The starting design is an 87-residue helical minibinder set against a PemK/MazF family toxin from Halobacteria, part of a type II toxin-antitoxin system.

Target sequence: MKYDRGDIVSLDDPYGNDKTRSAVVISDGRRPKHEDGTIRYNVVMLTSQVDEFGEHDWTQTLDATGDTVSGDSLLSDSVVEPWGTYVVREKNLTGPHAQLTDNGMKKVARSLANLVLR

Starting binder sequence: SEAADQFRRILNLVLDRDAWKRILREAFDIPGDIDELYEEFKDIAQRYSARLDEIADTDDEEEIDRLMQEFKKEMRAALEDFQRENQ

A model of the two together, with the target as the first chain:
């Protein structure tokens, strides 16, 4: 298995736009096989559009250098999009580009929990 | 519909035992075993998944949103009861 929980990865935009999006791996990587034994991950999308999404109380902002392990960085500060969770095949992911710290993953967890519970 | 797709993704996240348990522990700094809390969340999510299946084809966005708010209310109540019992 290629990816671990907390890895920053990229994938094609799930909404069909011709662009690549960043996401955080939030599963331990293994899922029940669906066809041909493919490996799949739960991911949560990130957006750099901080001003557009900062109004919601269920969002959290990741600091590009402060929430990644030493020597890693996001391209920019990013907002966790908890409504943007997907199951994605390993072959459709690129990376890892960075790893979140434990504190960064707590922000991701708070964002997902707040969407469900608030 | 977009509302139904979003609600289904939330339900599927809760039904992923390992992912949801980790989210709960990390979000709330819970130090102990949360298996009983998770089973309650799973039961809620399973019931609401069935209810969503009954109405998803109608494309009634207001009914789907109302169902999601009921779901969130039950989930919050379960968490609050757990927190009260384990202080």
């Amino acid at each position: 298995m290629k990816y671990d929980r907390g890895d920053i990865v990229s994938l094609d935009d799930p909404y069909g736009n011709d662009k690549t999006r960043s996401a955080v791996v939030i599963s331990d990587g293994r899922r029940p096989k669906h066809e041909d034994g493919t490996i799949r991950y739960n991911v949560v999308m990130l957006t750099s559009q901080v001003d557009e999404f900062g109004e919601h109380d269920w969002t959290q902002t990741l600091d590009a250098t402060g929430d990644t392990v030493s020597g890693d960085s996001l391209l920019s500060d990013s907002v966790v999009e908890p409504w943007g969770t997907y199951v994605v095949r390993e072959k459709n992911l690129t990376g890892p580009h960075a790893q979140l710290t434990d504190n960064g993953m707590k922000k991701v967890a708070r964002s997902l929990a707040n969407l469900v519970l608030r | 519909s977009e509302a139904a797709d979003q609600f289904r993704r939330i339900l599927n996240l809760v039904l992923d035992r390992d992912a949801w348990k980790r989210i709960l522990r990390e979000a709330f700094d819970i130090p102990g075993d949360i298996d009983e809390l998770y089973e309650e969340f799973k039961d809620i999510a399973q019931r609401y998944s069935a209810r969503l299946d009954e109405i998803a084809d109608t494309d009634d966005e207001e009914e789907i949103d109302r169902l999601m708010q009921e779901f969130k209310k039950e989930m919050r109540a379960a968490l609050e009861d757990f927190q009260r019992e384990n202080q």

All structures and outcomes here are computed rather than measured, with the effect of each sequence change inferred from how a model judges the predicted interface.

The binder uses its first, second and fourth helices to cradle the target's C-terminal helix. Binder residues Ile10, Leu13, Trp20, Ile23, Ala27, Phe28 and Phe71 cover a largely hydrophobic surface there, which includes target Ala109, Leu112, Ala113, Leu115, Val116 and Leu117.

Polar contacts surround this patch. Binder Arg9 hydrogen-bonds to the backbone of target Trp83 and Thr85, and binder Lys72 and Arg76 do the same at target Leu115 and Leu117. Binder Asp16, Arg22 and Glu26 form salt bridges with target Arg31, Asp28 and Arg5, respectively.

## Mutant 1: F71Y and M75F

By the model's reckoning, the mutant carrying F71Y and M75F is a weaker binder than the starting design. Both replacements lie in helix 4. Phe75 packs against target Val116 and Leu117, which Met75 only grazed, but Tyr71 loses most of the contact that Phe71 made with Val116. Binder Ile23 also leaves target Ala113, while binder Lys72 gains target Arg118. The added bulk may unsettle the neighboring packing, though the two replacements cannot be judged separately here. Neither is kept.

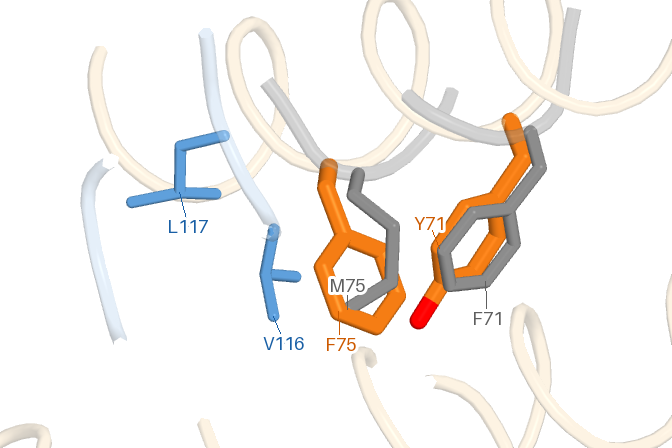
F71Y and M75F beside target Val116 and Leu117, with old side chains in gray, new ones in orange and target residues in blue. Throughout, dashed lines are the polar contacts of just the one model drawn; some don't hold up in repeat predictions, and the text doesn't count them.

## Mutant 2: L13I

With L13I, the predicted affinity improves over the starting design. This helix 1 side chain trades its contact with target Leu112 for one with Thr85, on a target strand. Elsewhere, binder Arg76 settles against target Leu117, and binder Arg22 loses its salt bridge to target Asp28. Leucine and isoleucine are the same size, so the gain probably comes from shape, with isoleucine branching closer to the backbone. This mutant becomes the best design so far.

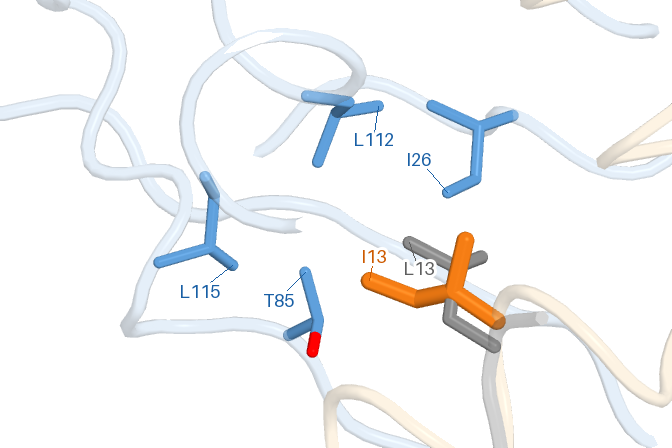
L13I among target Ile26, Thr85, Leu112 and Leu115.

## Mutant 3: K72Q and R76Y

The modelled affinity of the K72Q and R76Y mutant is far lower than that of the best design so far. In helix 4, Gln72 preserves the hydrogen bond to the backbone of target Leu115 but no longer packs on Val116. Tyr76 loses arginine's bond to the Leu117 backbone and hardly reaches that residue. Long, positive side chains plausibly suit the exposed carbonyls at the end of the target's helix, and this pair removes both charges.

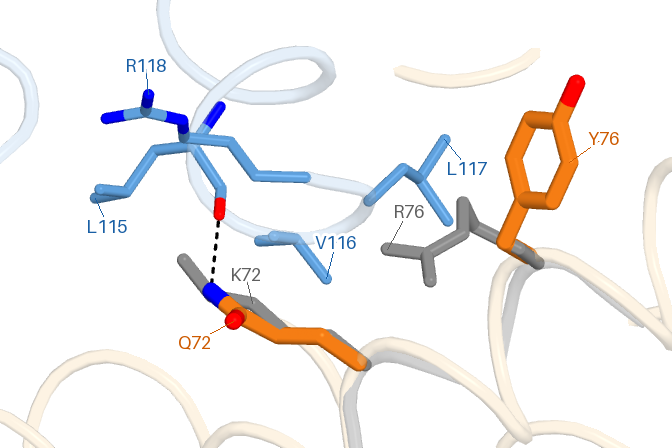
K72Q and R76Y near target Leu115, Val116, Leu117 and Arg118.

## Mutant 4: I10L and V14E

Relative to the best design so far, the mutant with I10L and V14E is predicted to bind far worse. In helix 1, Ile10 rested on target Leu115 and Val116, and Val14 lay at the edge of Val116. The model cannot place the mutant with confidence, so its contacts are unknown. A charged glutamate beside a hydrophobic patch is a likely cost, but the reshaping at position 10 could also contribute.

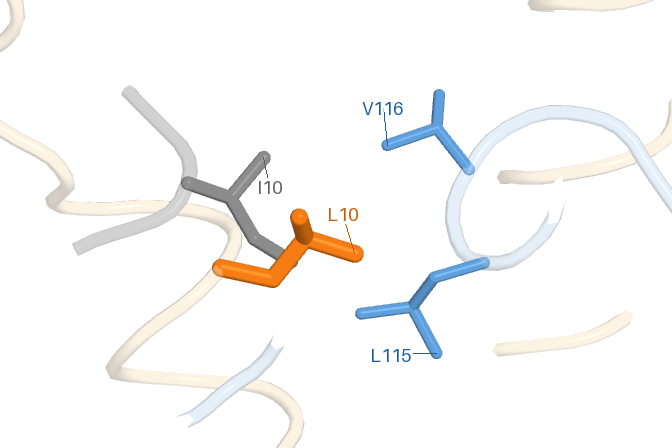
I10L beside target Leu115 and Val116.

## Mutant 5: F71Y

By the model's estimate, F71Y on its own gives a much weaker binder than the best design so far. In this background, both the old and new rings only brush target Val116, and binder Arg22 regains its salt bridge to target Asp28, so the contacts do not explain the loss. Tyrosine's hydroxyl may be poorly accommodated in hydrophobic surroundings, which would also fit mutant 1.

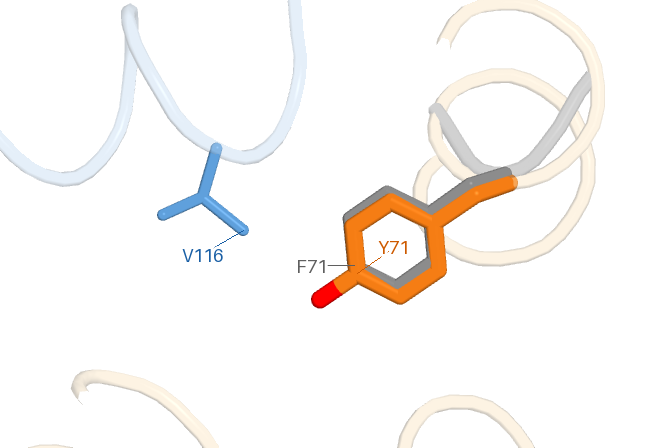
F71Y next to target Val116.

## Mutant 6: I23V

For I23V, the computed affinity holds about steady. Although one carbon smaller, valine in helix 2 reaches the same target residues as isoleucine: Ala109, Leu112 and Ala113. The salt bridge from binder Arg22 to target Asp28 also returns. Either branched hydrophobic residue seems able to cover this spot, and with no clear gain, Ile23 stays.

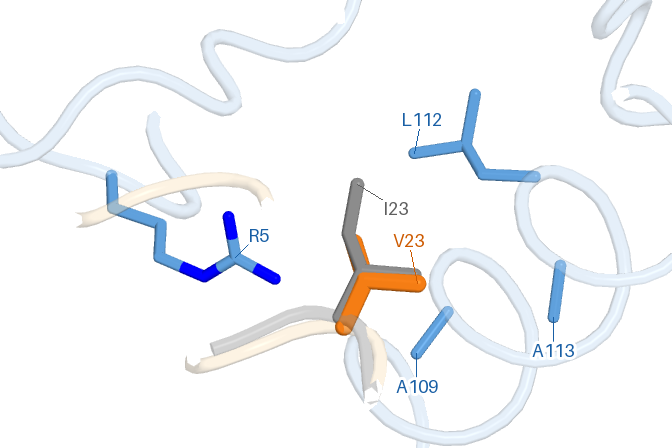
I23V with target Arg5, Ala109, Leu112 and Ala113.

## Mutant 7: N12H

The N12H mutant's predicted affinity is lower than that of the best design so far. Asn12, in helix 1, makes only glancing contact with target Asn42, and histidine finds no consistent partner on the target. So small a change in contacts leaves the decline largely unexplained. Asn12 is retained.

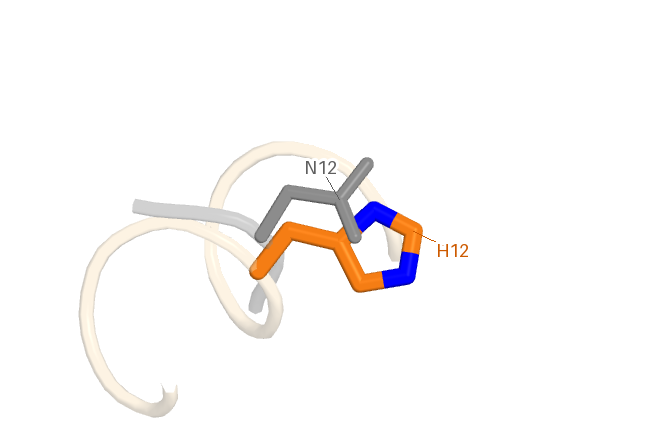
N12H, with no target residue close enough to be drawn.

## Mutant 8: W20L

Compared with the best design so far, W20L is expected to bind far worse. Trp20 extends from helix 2 onto target Ala113 and Val116, and with leucine the model finds no reliable arrangement of the complex. Leucine is hydrophobic but much smaller, which suggests that the breadth of the indole ring matters here.

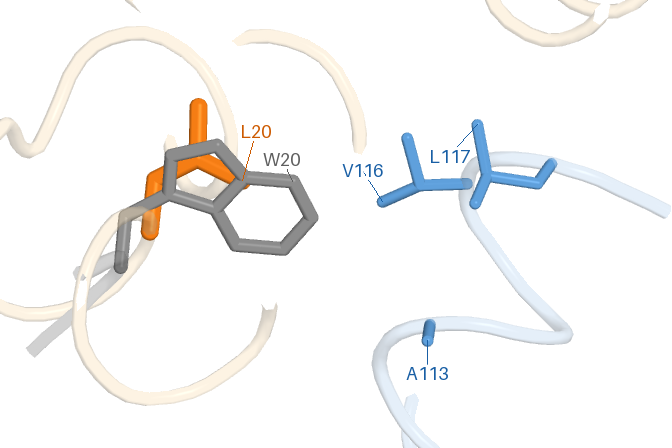
W20L facing target Ala113, Val116 and Leu117.

## Mutant 9: R9K

In the model, R9K is about as good a binder as the best design so far. Lysine in helix 1 keeps the hydrogen bond to the backbone of target Trp83 and the packing on Tyr86, losing only arginine's contact with Thr85. A long chain ending in a positive hydrogen-bond donor appears to be enough. The design keeps Arg9.

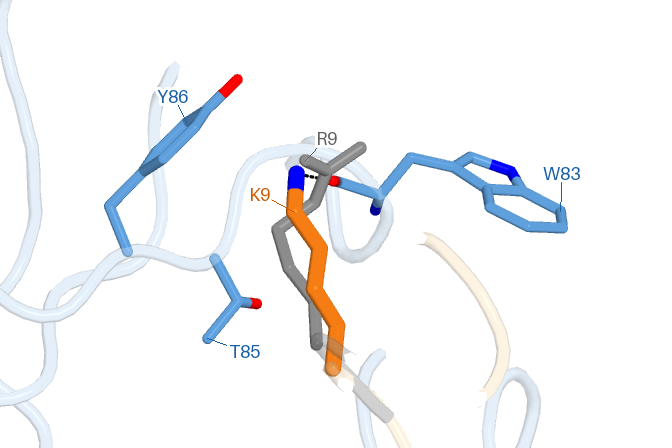
R9K alongside target Trp83, Thr85 and Tyr86.

## Mutant 10: E26N

With E26N, the predicted affinity declines. This helix 2 position gives up its salt bridge to target Arg5 and instead lies against target Lys106. The short, polar asparagine probably offers too little packing to repay the lost charge pair, and it is not carried forward.

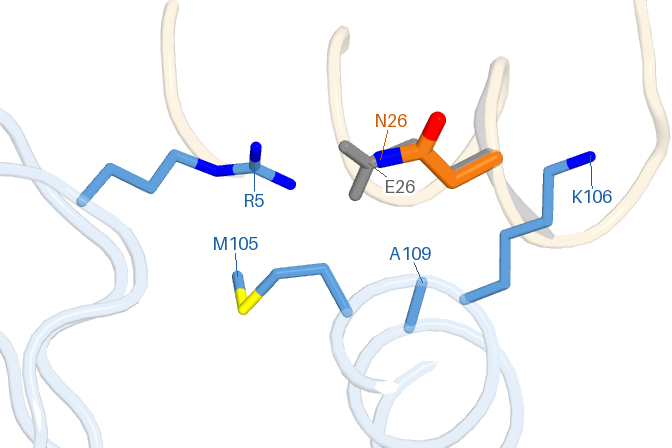
E26N near target Arg5, Met105, Lys106 and Ala109.

## Mutant 11: W20A

The computed affinity of W20A is far below that of the best design so far. Alanine has no lasting contact with the target, where tryptophan covered Ala113 and Val116. The damage spreads, as binder Ile23 loses target Ala113 and binder Arg76 stops packing on target Leu117. Together with W20L, this suggests that the large ring both fills space and helps seat the surrounding interface.

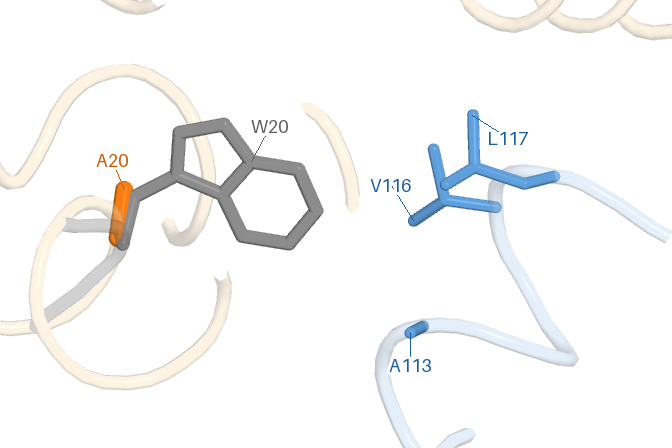
W20A opposite target Ala113, Val116 and Leu117.

## Mutant 12: R22I and D29A

Relative to the best design so far, the R22I and D29A mutant is predicted to bind worse. Ile22, in helix 2, still packs on target Arg5 and removes a close pairing of positive charges. However, Ala29 in the following loop cannot make aspartate's salt bridge to target Lys106. Binder Glu26 also loses its bridge to target Arg5 and packs on Ala109. The lost charge pairs may outweigh the relieved repulsion, but neither replacement can be blamed alone.

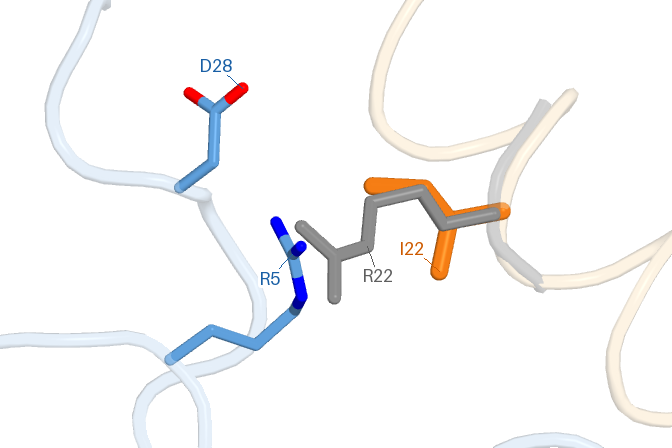
R22I beside target Arg5 and Asp28.

## Mutant 13: E26I

By the model's reckoning, E26I binds about as well as the best design so far. The salt bridge to target Arg5 goes, and isoleucine packs against target Met105, Lys106 and Ala109. Unlike asparagine, it seems to bury enough nonpolar surface to break even, perhaps including the carbon chain of Lys106. Glu26 remains in place.

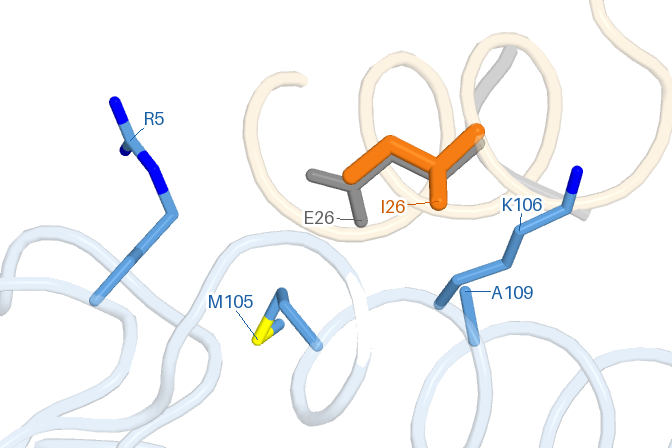
E26I among target Arg5, Met105, Lys106 and Ala109.

## Mutant 14: E26L

For E26L, the modelled affinity improves. Leucine also exchanges the salt bridge with target Arg5 for packing on target Met105, Lys106 and Ala109. These are the partners isoleucine had, so the contacts alone do not separate the two. Leucine branches farther from the backbone and is more at home in a helix, and either property might help. E26L joins L13I in the best design so far.

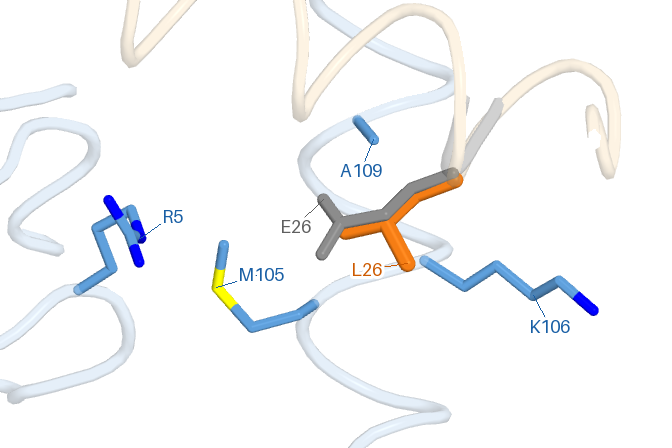
E26L among target Arg5, Met105, Lys106 and Ala109.

## Mutant 15: W20V and I23F

With W20V and I23F together, the predicted affinity is far lower than that of the best design so far. The original helix 2 residues jointly covered target Ala109, Leu112, Ala113, Val116 and Leu117, whereas the mutant's placement is too uncertain to read. A larger ring at position 23 apparently does not make up for a smaller residue at 20. The result fits the earlier losses of tryptophan and says little about I23F alone.

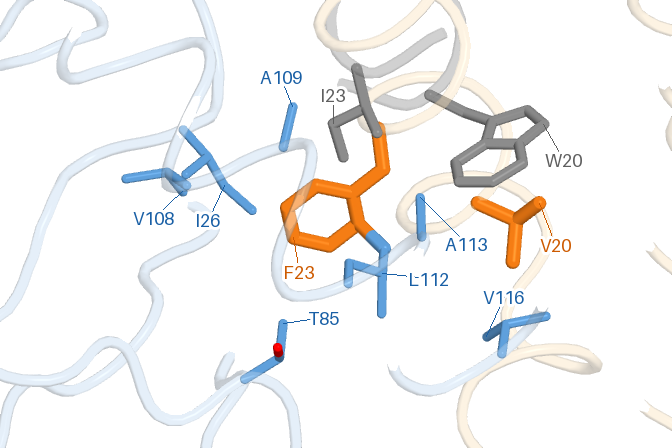
W20V and I23F facing target residues that include Ala109, Leu112, Ala113 and Val116.

## Mutant 16: L26T

Against the best design so far, L26T is expected to bind much worse. Threonine still meets target Lys106 and Ala109 but falls short of Met105. Binder Ile13 and Asp18 also lose their packing on target Val116 and Asp28, respectively. Like asparagine, threonine is small and polar, and probably supplies neither leucine's hydrophobic cover nor glutamate's charge pairing. Leu26 stays.

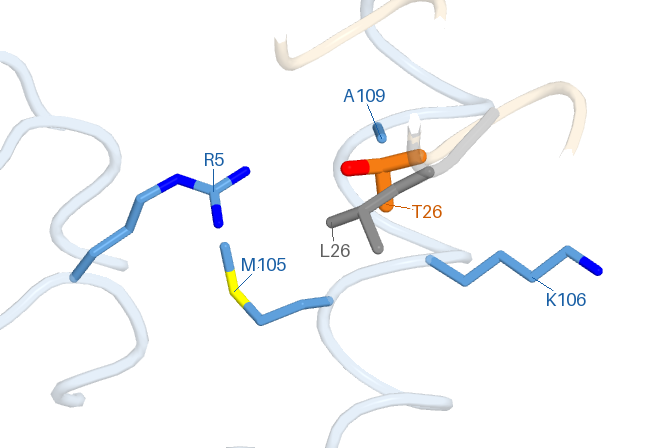
L26T near target Arg5, Met105, Lys106 and Ala109.

## Mutant 17: Q6L and D18S

In the model's judgment, the Q6L and D18S mutant is a stronger binder than the best design so far. Leu6, in helix 1, only skims target Trp58, Trp83 and Leu115, much as Gln6 skimmed Leu115. In helix 2, Asp18 formed a salt bridge with target Arg5 but sat close to the like charge of target Asp28. Ser18 hydrogen-bonds to the Asp28 side chain, keeps the bond to its backbone, and engages Arg5 through its own backbone.

Binder Val14 and Lys72 also gain packing on target Val116 and Leu117, respectively, and binder Arg22 no longer brings its charge close to target Arg5. Turning a repulsion into a hydrogen bond is a plausible source of the gain, although the share owed to each replacement is unknown. Both are kept.

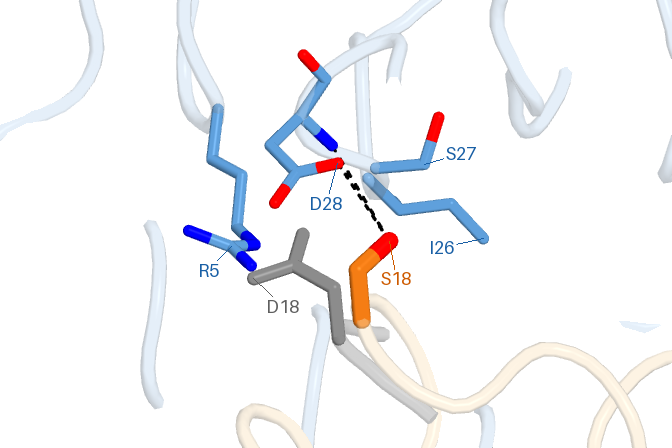
D18S with target Arg5, Ile26, Ser27 and Asp28.

## The final design

The best design overall carries Q6L, L13I, D18S and E26L. It is predicted to bind far better than the starting design, and its interface is modelled with confidence.

Final binder sequence: SEAADLFRRILNIVLDRSAWKRILRLAFDIPGDIDELYEEFKDIAQRYSARLDEIADTDDEEEIDRLMQEFKKEMRAALEDFQRENQ

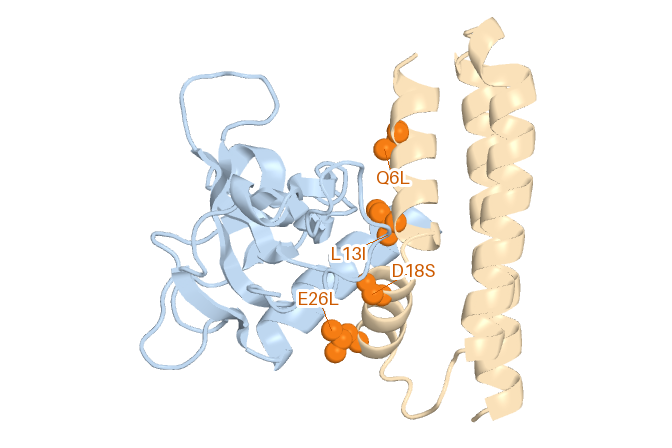
The whole final complex, with the target in pale blue, the binder in pale orange and the side chains that differ from the start as orange spheres.

## What this target wants from a binder

The predictions favor close hydrophobic cover of the target's C-terminal helix. Binder position 20 needs bulk over target Ala113 and Val116, and every smaller substitute for tryptophan fares badly. Position 23 accepts isoleucine or valine. Isoleucine is preferred to leucine at 13, against target Thr85 and Val116, while leucine leads at 26, against target Met105, Lys106 and Ala109. Binder Ile10, Val14, Ala27 and Phe28 complete the cover.

Around the rim, the favored design offers long, positive donors to the target's backbone: arginine or lysine at position 9, along with Lys72 and Arg76. Binder Asp16 and Asp29 pair with target Arg31 and Lys106, and a neutral serine at 18, introduced together with Leu6, sits beside target Asp28.

The predictions argue against shrinking Trp20, putting a small polar residue at 26, or using tyrosine at 71 or histidine at 12. On the evidence of paired replacements only, they also discourage placing a charge at 14, removing both positive charges at 72 and 76, or stripping the charges from 22 and 29.